Substitutions in a nanobody directed at an EthD family reductase

The surface that this nanobody covers is a mostly helical patch of an EthD family reductase from Sphingomonadales. It is rich in alanine and other aliphatic residues, carries a lysine, and is bordered by a strand. The effects described here are all calculated from the interfaces of predicted structures, and none has been measured.

Target: MPSPVQPSPALIVTYLTHDGAHFDRAYYDEHHMGLAREVWGAHGLTGTEVFYPTDPAQPYACISVLRFRDEAAMAAALADAGTAKLVADVANFTDIVPLNYTAAS

Starting nanobody: EVQLVESGGGLVQPGGSLRLSCAASDYSISIYDFGWYRQAPGKGREFVAAINTGGSTDYADSVKGRFTISRDNSKNTVYLQMNSLRAEDTAVYYCAALDVENWLTMYWGQGTQVTVSS

Co-folded model of the target and the binder:
């Protein structure tokens, strides 16, 4: 279990749906999340969880939580040159503009 | 919100050169990481080149040695010098700015067409 005793910073990525929205779950699960682990794994990425709605009337197409060892690790991950490539890859699986949150538990 | 406008695309013969420009409307580009991406018809948008706030660069393997990204913060402009162009470089080229401080917000230009054809 990654660092539940100390603050475990997280990037929470939300994809709020809209009429006509496209979200390619297979691409996201396999390619995008694989790229995230590749780019951010060197920066203390300790866990990833992806949530899809169980009811199509719910407002989010997807919510993801990416956890890091500590705040310094997350700051280094966000500053990595590969982070831009990871964010740019969003255009390849969805037309939704994600809303990202930095958080801690 | 930063707005990005690409220019400099066009039709060029194989082996030719083009220089793309990306003009930014925001106060200072010095706080953004920039990149160029391209999309050929029926393909996904793929990475071409990046330059961070400190000036460090990165390139896709397919363009190394032929393309050079640069930034001029005084002109609020990012450039892509493309030399030794090949047919496979044909695509719409997009400039992108990443705002790490605003929760990884990425801003895209509208794109400029590059066509390499004899």
């Amino acid at each position: 279990m990654p660092s539940p005793v100390q603050p475990s910073p997280a990037l929470i990525v939300t994809y709020l749906t809209h009429d006509g929205a496209h979200f390619d779950r297979a691409y996201y699960d396999e390619h995008h999340m694989g790229l995230a682990r590749e780019v951010w794994g060197a920066h203390g990425l300790t866990g990833t969880e992806v949530f899809y709605p169980t009811d199509p009337a719910q407002p989010y197409a997807c919510i993801s939580v990416l956890r890091f060892r500590d705040e310094a690790a997350m700051a280094a991950a966000l500053a990595d040159a590969g982070t831009a490539k990871l964010v740019a890859d969003v255009a390849n699986f969805t037309d939704i503009v994600p809303l990202n949150y930095t958080a801690a538990s | 919100e930063v707005q990005l406008v690409e220019s400099g695309g066009g039709l060029v013969q194989p082996g030719g050169s083009l220089r793309l420009s990306c003009a930014a409307s925001d106060y200072s580009i010095s706080i953004y990481d920039f990149g160029w991406y391209r999309q050929a018809p029926g393909k996904g948008r793929e990475f071409v080149a990046a330059i961070n706030t400190g000036g460090s660069t990165d390139y896709a393997d397919s363009v190394k040695g032929r393309f050079t990204i640069s930034r001029d913060n005084s002109k609020n402009t990012v450039y892509l010098q493309m030399n030794s162009l090949r047919a496979e470089d044909t695509a719409v080229y997009y400039c992108a700015a990443l705002d790490v401080e605003n929760w990884l917000t990425m801003y895209w230009g509208q794109g400029t067409q590059v066509t390499v054809s004899s």

Residues are numbered sequentially along each chain, without an antibody numbering scheme. In the starting model, the nanobody's CDR3 lays Leu98, Val100, Leu104 and Met106 over a patch formed by target Leu78, Thr83, Ala84, Val87 and Ala88. Its framework residues Tyr37, Phe47 and Trp108 also meet the helical surface, the backbone of its Arg45 hydrogen-bonds to target Asn92, and Asp58 in CDR2 forms a salt bridge with target Lys85. Every substitution is made in the nanobody, and each variant is compared with the parent, meaning the best design up to that point.

1. W103G removes a CDR3 tryptophan that rests against target Asn100 and hydrogen-bonds to it through the backbone. The variant is a better predicted binder and becomes the parent. Gly103 keeps the backbone bond, while nanobody Tyr37 gains packing and a hydrogen bond at target Lys85, and nanobody Asn52 bonds to the backbone of target Ala79. The indole ring is evidently dispensable, and its removal may let the nanobody settle more favorably on the helix.

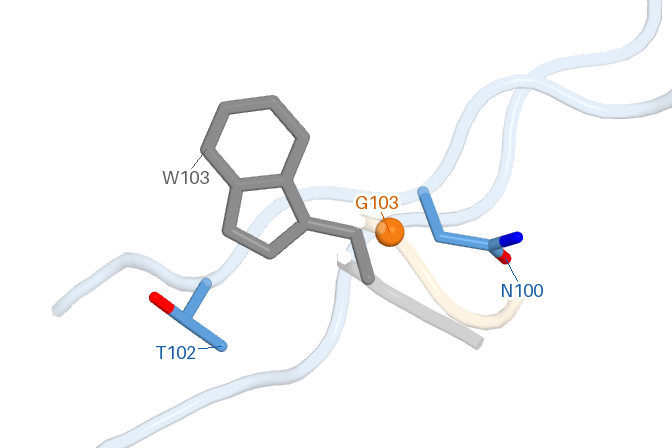
W103G beside target Asn100 and Thr102, with the old side chain in gray, the new one in orange and target residues in blue. Each close-up shows one of several predicted models, with close polar atoms joined by dashes; the discussion ignores those that don't recur across predictions.

2. F34I replaces a CDR1 phenylalanine that has no consistent contact with the target. The predicted effect is neutral, so the parent stays. Ile34 makes no consistent contact either, and the exchange of one hydrophobic side chain for another goes unnoticed in this background.

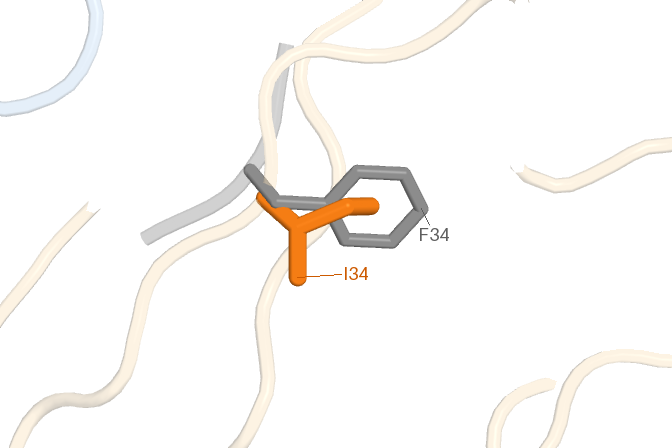
F34I, with no target residue near enough to be drawn.

3. L98H/L104F changes two CDR3 leucines. In the parent, Leu98 lies against target Thr83, Ala84 and Val87, and Leu104 against target Leu78, Val87 and Asn100. The pair is predicted to be severely damaging and is discarded. The variant has no reliably modelled binding position, so its contacts cannot be read. Rigid rings may fit poorly where leucines suited the aliphatic patch, but either substitution could be responsible.

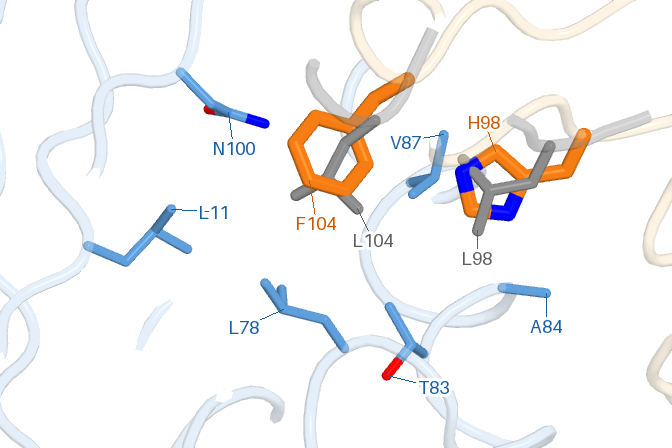
L98H/L104F among target Leu11, Leu78, Thr83, Ala84, Val87 and Asn100.

4. G103D puts an acidic side chain on the CDR3 glycine whose backbone bonds to target Asn100. This variant underperforms the parent in silico and is not kept. Asp103 only grazes Asn100, and the neighboring nanobody residues loosen, with Val100 leaving target Leu78 and Leu104 leaving target Val87. A carboxylate is costly to shield from water without a partner, which may explain why the loop sits less well.

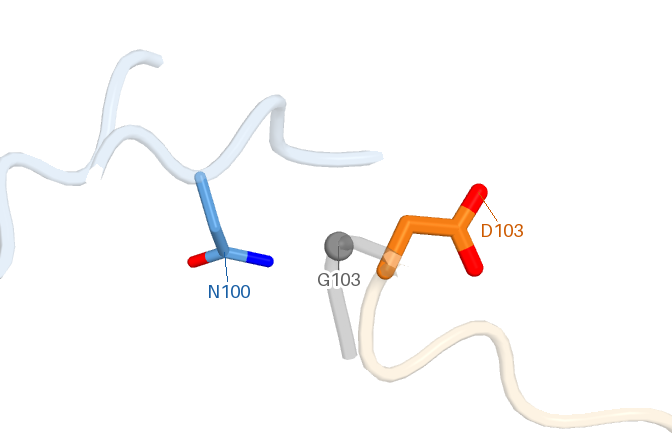
G103D next to target Asn100.

5. N52W enlarges a CDR2 asparagine that hydrogen-bonds to the backbone of target Ala79 and rests on Ala81. The result is a poorer predicted binder, and Asn52 is retained. Trp52 still meets Ala81 but loses the hydrogen bond. Nanobody Tyr37 also parts from target Lys85, and nanobody Leu98 from target Thr83. A small amide seems better suited than a large ring to reaching the exposed backbone here.

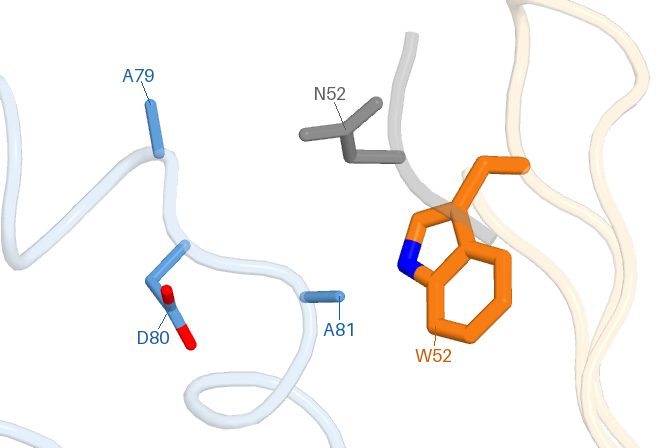
N52W near target Ala79, Asp80 and Ala81.

6. L98Q places a polar amide at the CDR3 position that covers target Thr83, Ala84 and Val87. The predicted effect is negative, and the parent is unchanged. Gln98 keeps only Ala84, and the nanobody shifts on the target, losing the contacts of its Tyr37 with target Lys85 and the bond from its Asn52 to target Ala79. The branched, nonpolar end of leucine probably seats the nanobody on the methyl groups of this patch in a way that glutamine cannot.

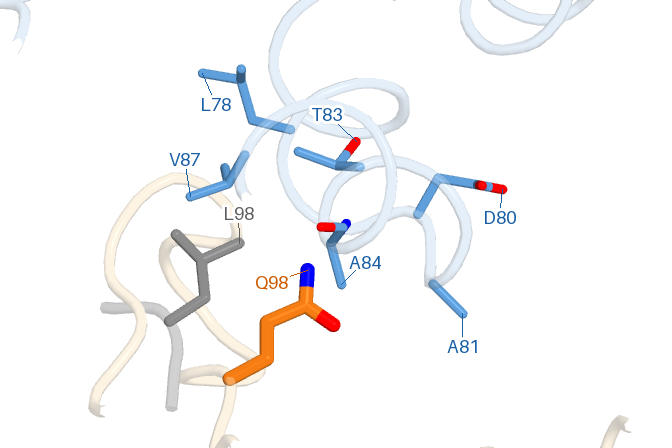
L98Q with target Leu78, Asp80, Ala81, Thr83, Ala84 and Val87.

7. S56G trims a CDR2 serine that just brushes target Ala81. The substitution is predicted to be tolerated, but it brings no gain and is not adopted. Gly56 has the same marginal contact, which suggests that the serine hydroxyl contributes little at this edge of the interface.

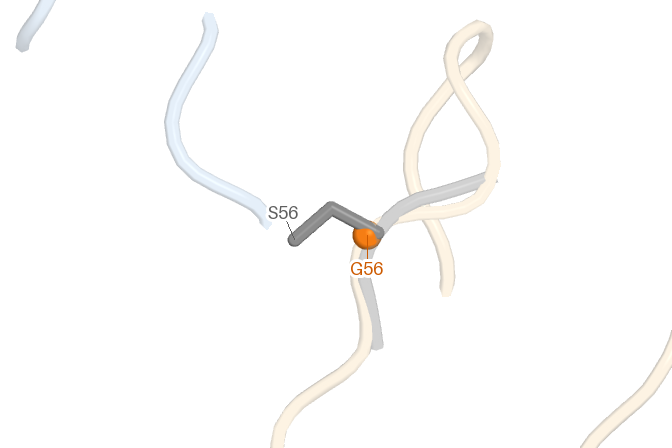
S56G, shown without target residues because none lies close enough.

8. D33T/T105K alters Asp33 in CDR1, which lightly touches target Leu78, Ala79 and Asp80, and Thr105 in CDR3, which has no lasting target contact. The variant outperforms the parent in silico, and both substitutions are carried forward. Thr33 skims target Ala79, Ala81 and Ala84, while Lys105 remains out of steady contact. Nanobody Asp58 now rests on target Ala81 and Gly82, although nanobody Tyr37 gives up its contacts with target Lys85. Removing a negative charge near target Asp80 is a plausible benefit, but the credit cannot be divided between the two substitutions.

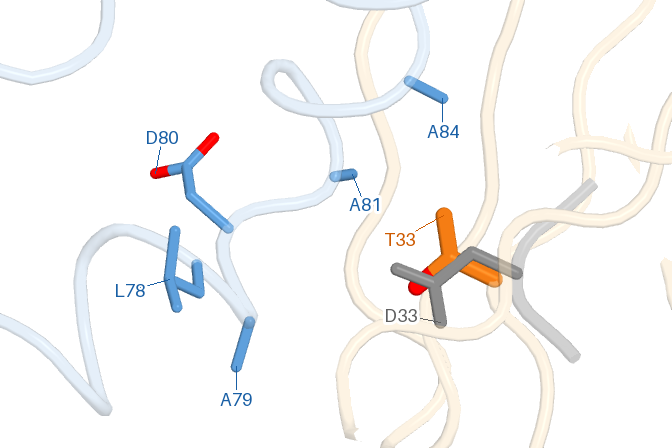
D33T beside target Leu78, Ala79, Asp80, Ala81 and Ala84.

9. T33E puts a longer, acidic side chain in place of the threonine that skims target Ala79, Ala81 and Ala84. It is predicted to be damaging, so Thr33 stays. Glu33 gains a hydrogen bond to the backbone of target Ala84, and nanobody Tyr37 returns to target Lys85, but nanobody Asp58 loses its packing on target Ala81 and Gly82. An acid may be unwelcome on this largely nonpolar surface near target Asp80. Added hydrogen bonds do not by themselves improve a design.

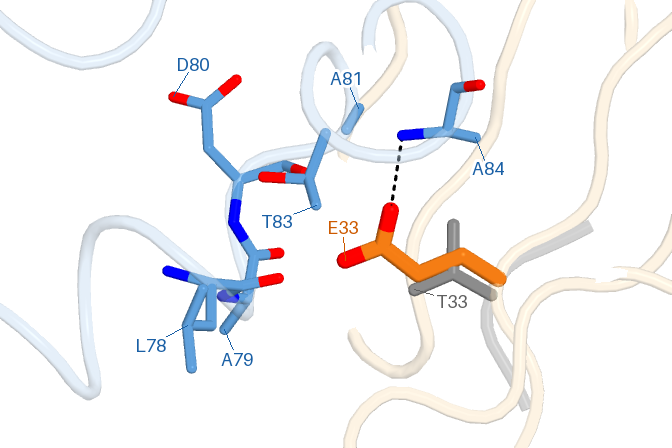
T33E alongside target Leu78, Ala79, Asp80, Ala81, Thr83 and Ala84.

10. A50G deletes the methyl group of a CDR2 alanine that sits against target Ala81. The variant is a much poorer predicted binder and is set aside. Gly50 scarcely reaches Ala81, and nanobody Asp58 loses its packing on target Ala81 and Gly82. The methyl group probably fills a small space against the helix, and glycine may also make this part of the nanobody less rigid.

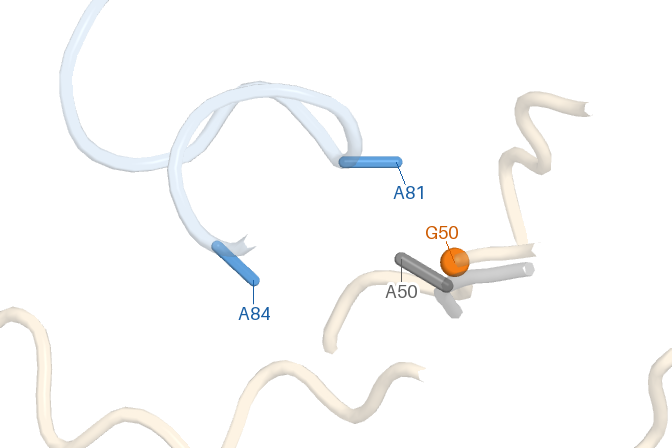
A50G facing target Ala81 and Ala84.

11. F34I is now made in the parent that carries Thr33 and Lys105, where Phe34 still has no consistent target contact. The predicted effect is positive, and the variant becomes the parent. Ile34 does not engage the target either, so the contacts do not explain the gain. An indirect effect on CDR1, next to the new threonine, is possible. The contrast with variant 2 shows that the outcome of a substitution can depend on its background.

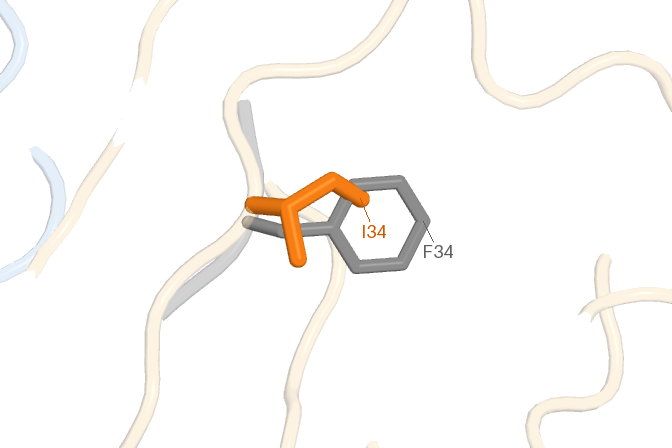
F34I in the parent carrying Thr33, with no target residue within drawing range.

12. N52Y/L104F introduces aromatic rings at Asn52, which bonds to the backbone of target Ala79 and rests on Ala81, and at Leu104, which covers target Leu78 and Val87. The variant underperforms badly in silico and is dropped. The model cannot place it on the target with confidence. Either ring could be at fault, since tryptophan alone was unfavorable at position 52 and L104F was also part of the poorly placed variant 3.

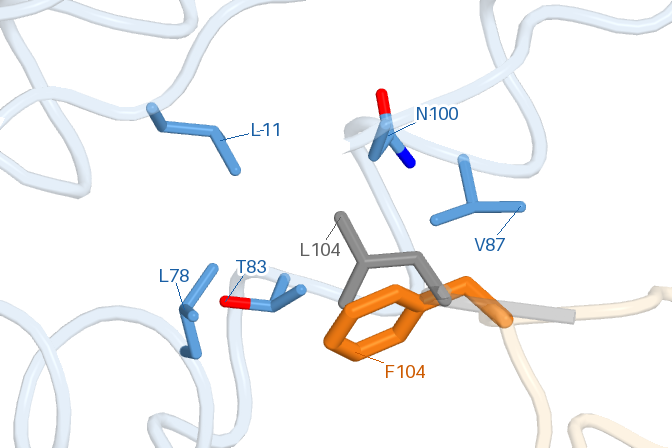
The L104F substitution of N52Y/L104F, with target Leu11, Leu78, Thr83, Val87 and Asn100.

13. Y32L/V100I changes Tyr32 in CDR1, which makes no steady target contact, and Val100 in CDR3, which leans on target Leu78. The predicted effect is strongly negative, and neither substitution is kept. Leu32 stays clear of the target, while Ile100 holds Leu78 and adds target Ala79, so the contacts offer no explanation. The ring at position 32 might support the nanobody's own loops, but this variant cannot separate the two changes.

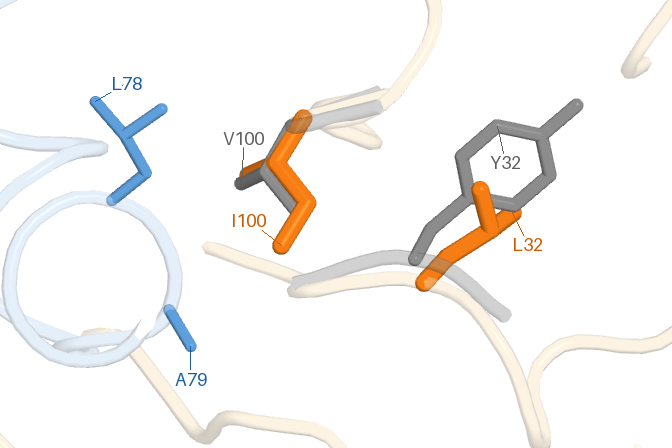
Y32L/V100I with target Leu78 and Ala79.

14. G103S/L104V modifies adjacent CDR3 residues, the glycine bonded through its backbone to target Asn100 and the leucine lying on target Leu78 and Val87. This is a far poorer predicted binder than the parent, which remains in place. Ser103 preserves the backbone bond. Val104 touches target Leu78 and Asn100 but no longer reaches Val87. The shorter side chain may leave the hydrophobic patch partly uncovered, although a cost from the serine cannot be excluded.

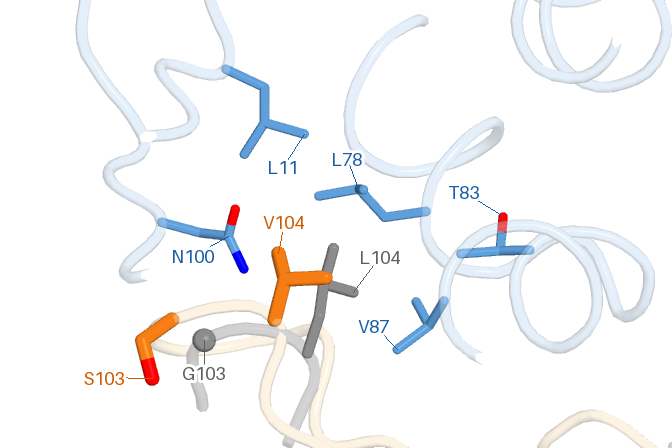
G103S/L104V near target Leu11, Leu78, Thr83, Val87 and Asn100.

15. V100I/G103N lengthens the valine resting on target Leu78 and adds an amide to the glycine bonded to target Asn100. The pair is predicted to be tolerated, with no advantage, and the parent stands. Ile100 contacts target Leu78 and Ala79. Asn103 keeps the backbone bond, adds hydrogen bonds to target Asn100 and the backbone of target Pro98, and lies against target Leu99. Nanobody Leu104 also meets target Asn100. The new bonds may only repay the cost of taking polar groups out of water. The result also points to Y32L as the likelier problem in variant 13, unless Asn103 is offsetting a penalty from Ile100.

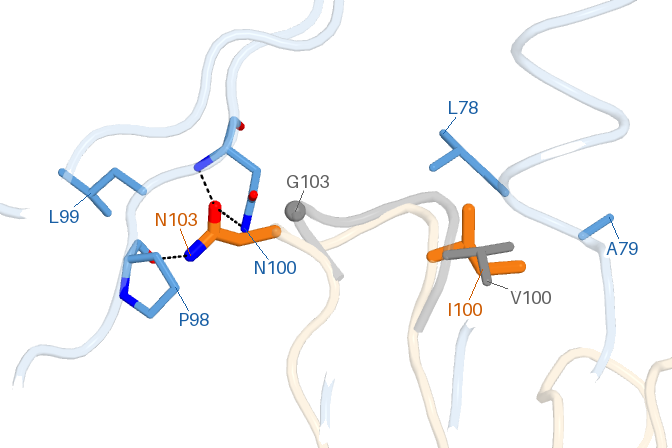
V100I/G103N with target Leu78, Ala79, Pro98, Leu99 and Asn100.

16. S56T/L98F enlarges both the serine that brushes target Ala81 and the leucine that spans target Thr83, Ala84 and Val87. The combination is predicted to be highly damaging and is not carried forward. Thr56 remains peripheral. Phe98 contacts only Ala84, and nanobody Leu104 moves from target Val87 to Thr83, so both positions lose Val87. The phenyl ring is the likelier cause, suggesting that position 98 needs the shape of leucine as well as its hydrophobicity.

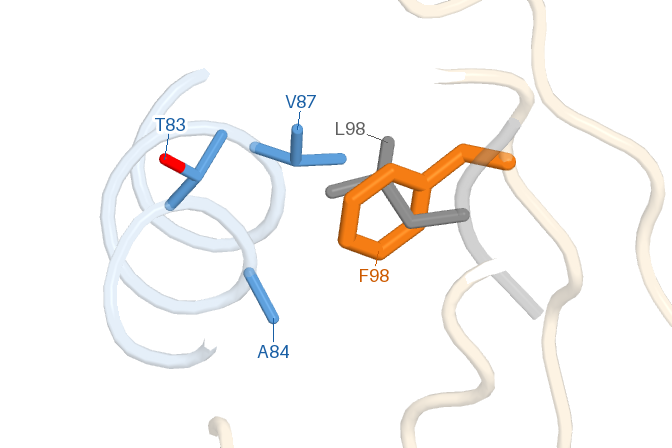
The L98F substitution of S56T/L98F, against target Thr83, Ala84 and Val87.

17. T33W/L98Q replaces the threonine that skims target Ala79, Ala81 and Ala84, together with the leucine on target Thr83, Ala84 and Val87. In silico the variant underperforms by a wide margin, and the parent is retained. Trp33 bonds to the backbone of target Leu78 and spreads over Ala79, Thr83, Ala84 and Val87, while Gln98 only grazes target Leu78 and Thr83. The nanobody shifts, bringing its Tyr32 onto target Leu78 and Ala79 and its Asp58 near the like charge of target Asp80. Its Asn52 loses target Ala81, its Val100 loses target Leu78, and its Gly103 loses the bond to target Asn100. Tryptophan appears to take over the leucine's patch at the expense of the surrounding interface, though L98Q was already unfavorable alone.

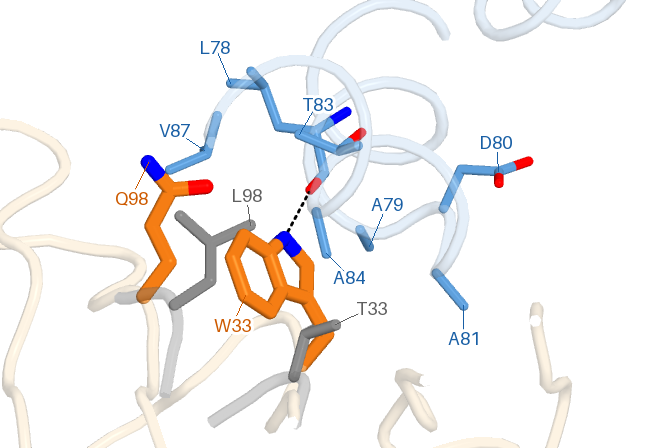
T33W/L98Q over target Leu78, Ala79, Asp80, Ala81, Thr83, Ala84 and Val87.

18. Y32F/S56G removes the hydroxyl from Tyr32, which has no steady target contact, and the side chain from Ser56, which brushes target Ala81. Predicted binding is essentially unchanged, so the parent is kept. Phe32 stays off the target, Gly56 remains marginal, and nanobody Leu104 gains contact with target Asn100. Set beside variant 13, this suggests that the ring at position 32 matters more than its hydroxyl.

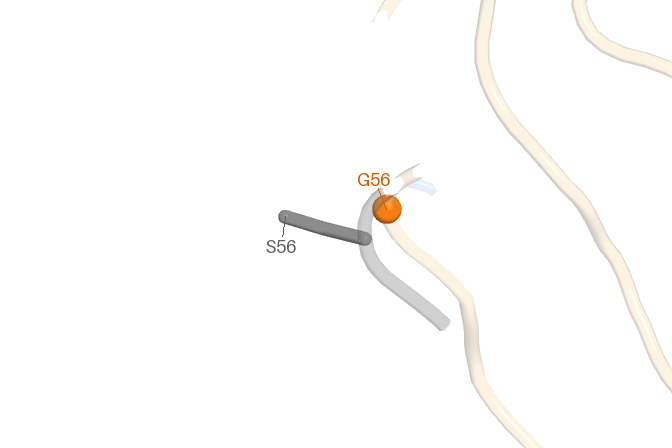
The S56G substitution of Y32F/S56G, with no target residue close enough to appear.

The best design overall is variant 11, which carries D33T/F34I/W103G/T105K. It is a much better predicted binder than the starting nanobody, and its interface is modelled with moderate confidence.

Final nanobody: EVQLVESGGGLVQPGGSLRLSCAASDYSISIYTIGWYRQAPGKGREFVAAINTGGSTDYADSVKGRFTISRDNSKNTVYLQMNSLRAEDTAVYYCAALDVENGLKMYWGQGTQVTVSS

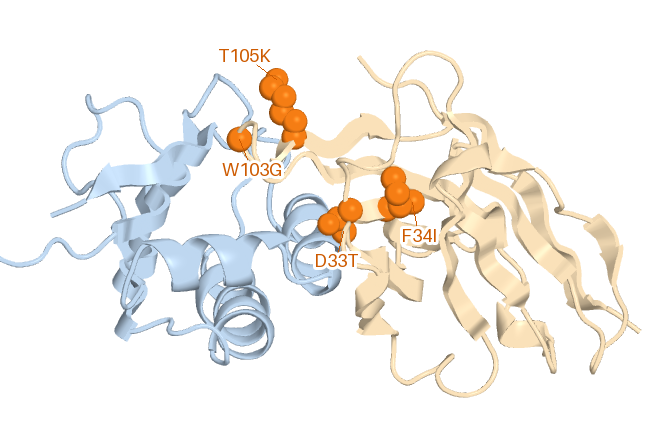
The final complex, with the target in pale blue, the nanobody in pale orange and the side chains that differ from the start as orange spheres.

Against this target, the predictions favor close aliphatic packing on Leu78, Thr83, Ala84 and Val87. Nanobody Leu98 and Leu104 supply it, flanked by Val100 and Met106, and every variant that replaces either leucine fares worse, although only L98Q is tested alone. Around target Ala79 and Ala81, small side chains are preferred, namely the methyl of nanobody Ala50 and the backbone-binding amide of Asn52. The final model also retains the salt bridge from nanobody Asp58 to target Lys85, and the framework contacts of Tyr37, Phe47 and Trp108 with target Ala84, Lys85 and Ala88, but these nanobody positions are never varied.

At target Asn100, a backbone hydrogen bond from nanobody Gly103 appears sufficient, and asparagine is tolerated there alongside Ile100. Within CDR1, the predictions favor Thr33, adopted together with Lys105 in CDR3, Ile34 in that background, and probably an aromatic ring at position 32. They argue against acids at positions 33 and 103, tryptophan at 103, large rings at 52, 98 and 104, glutamine at 98 and glycine at 50.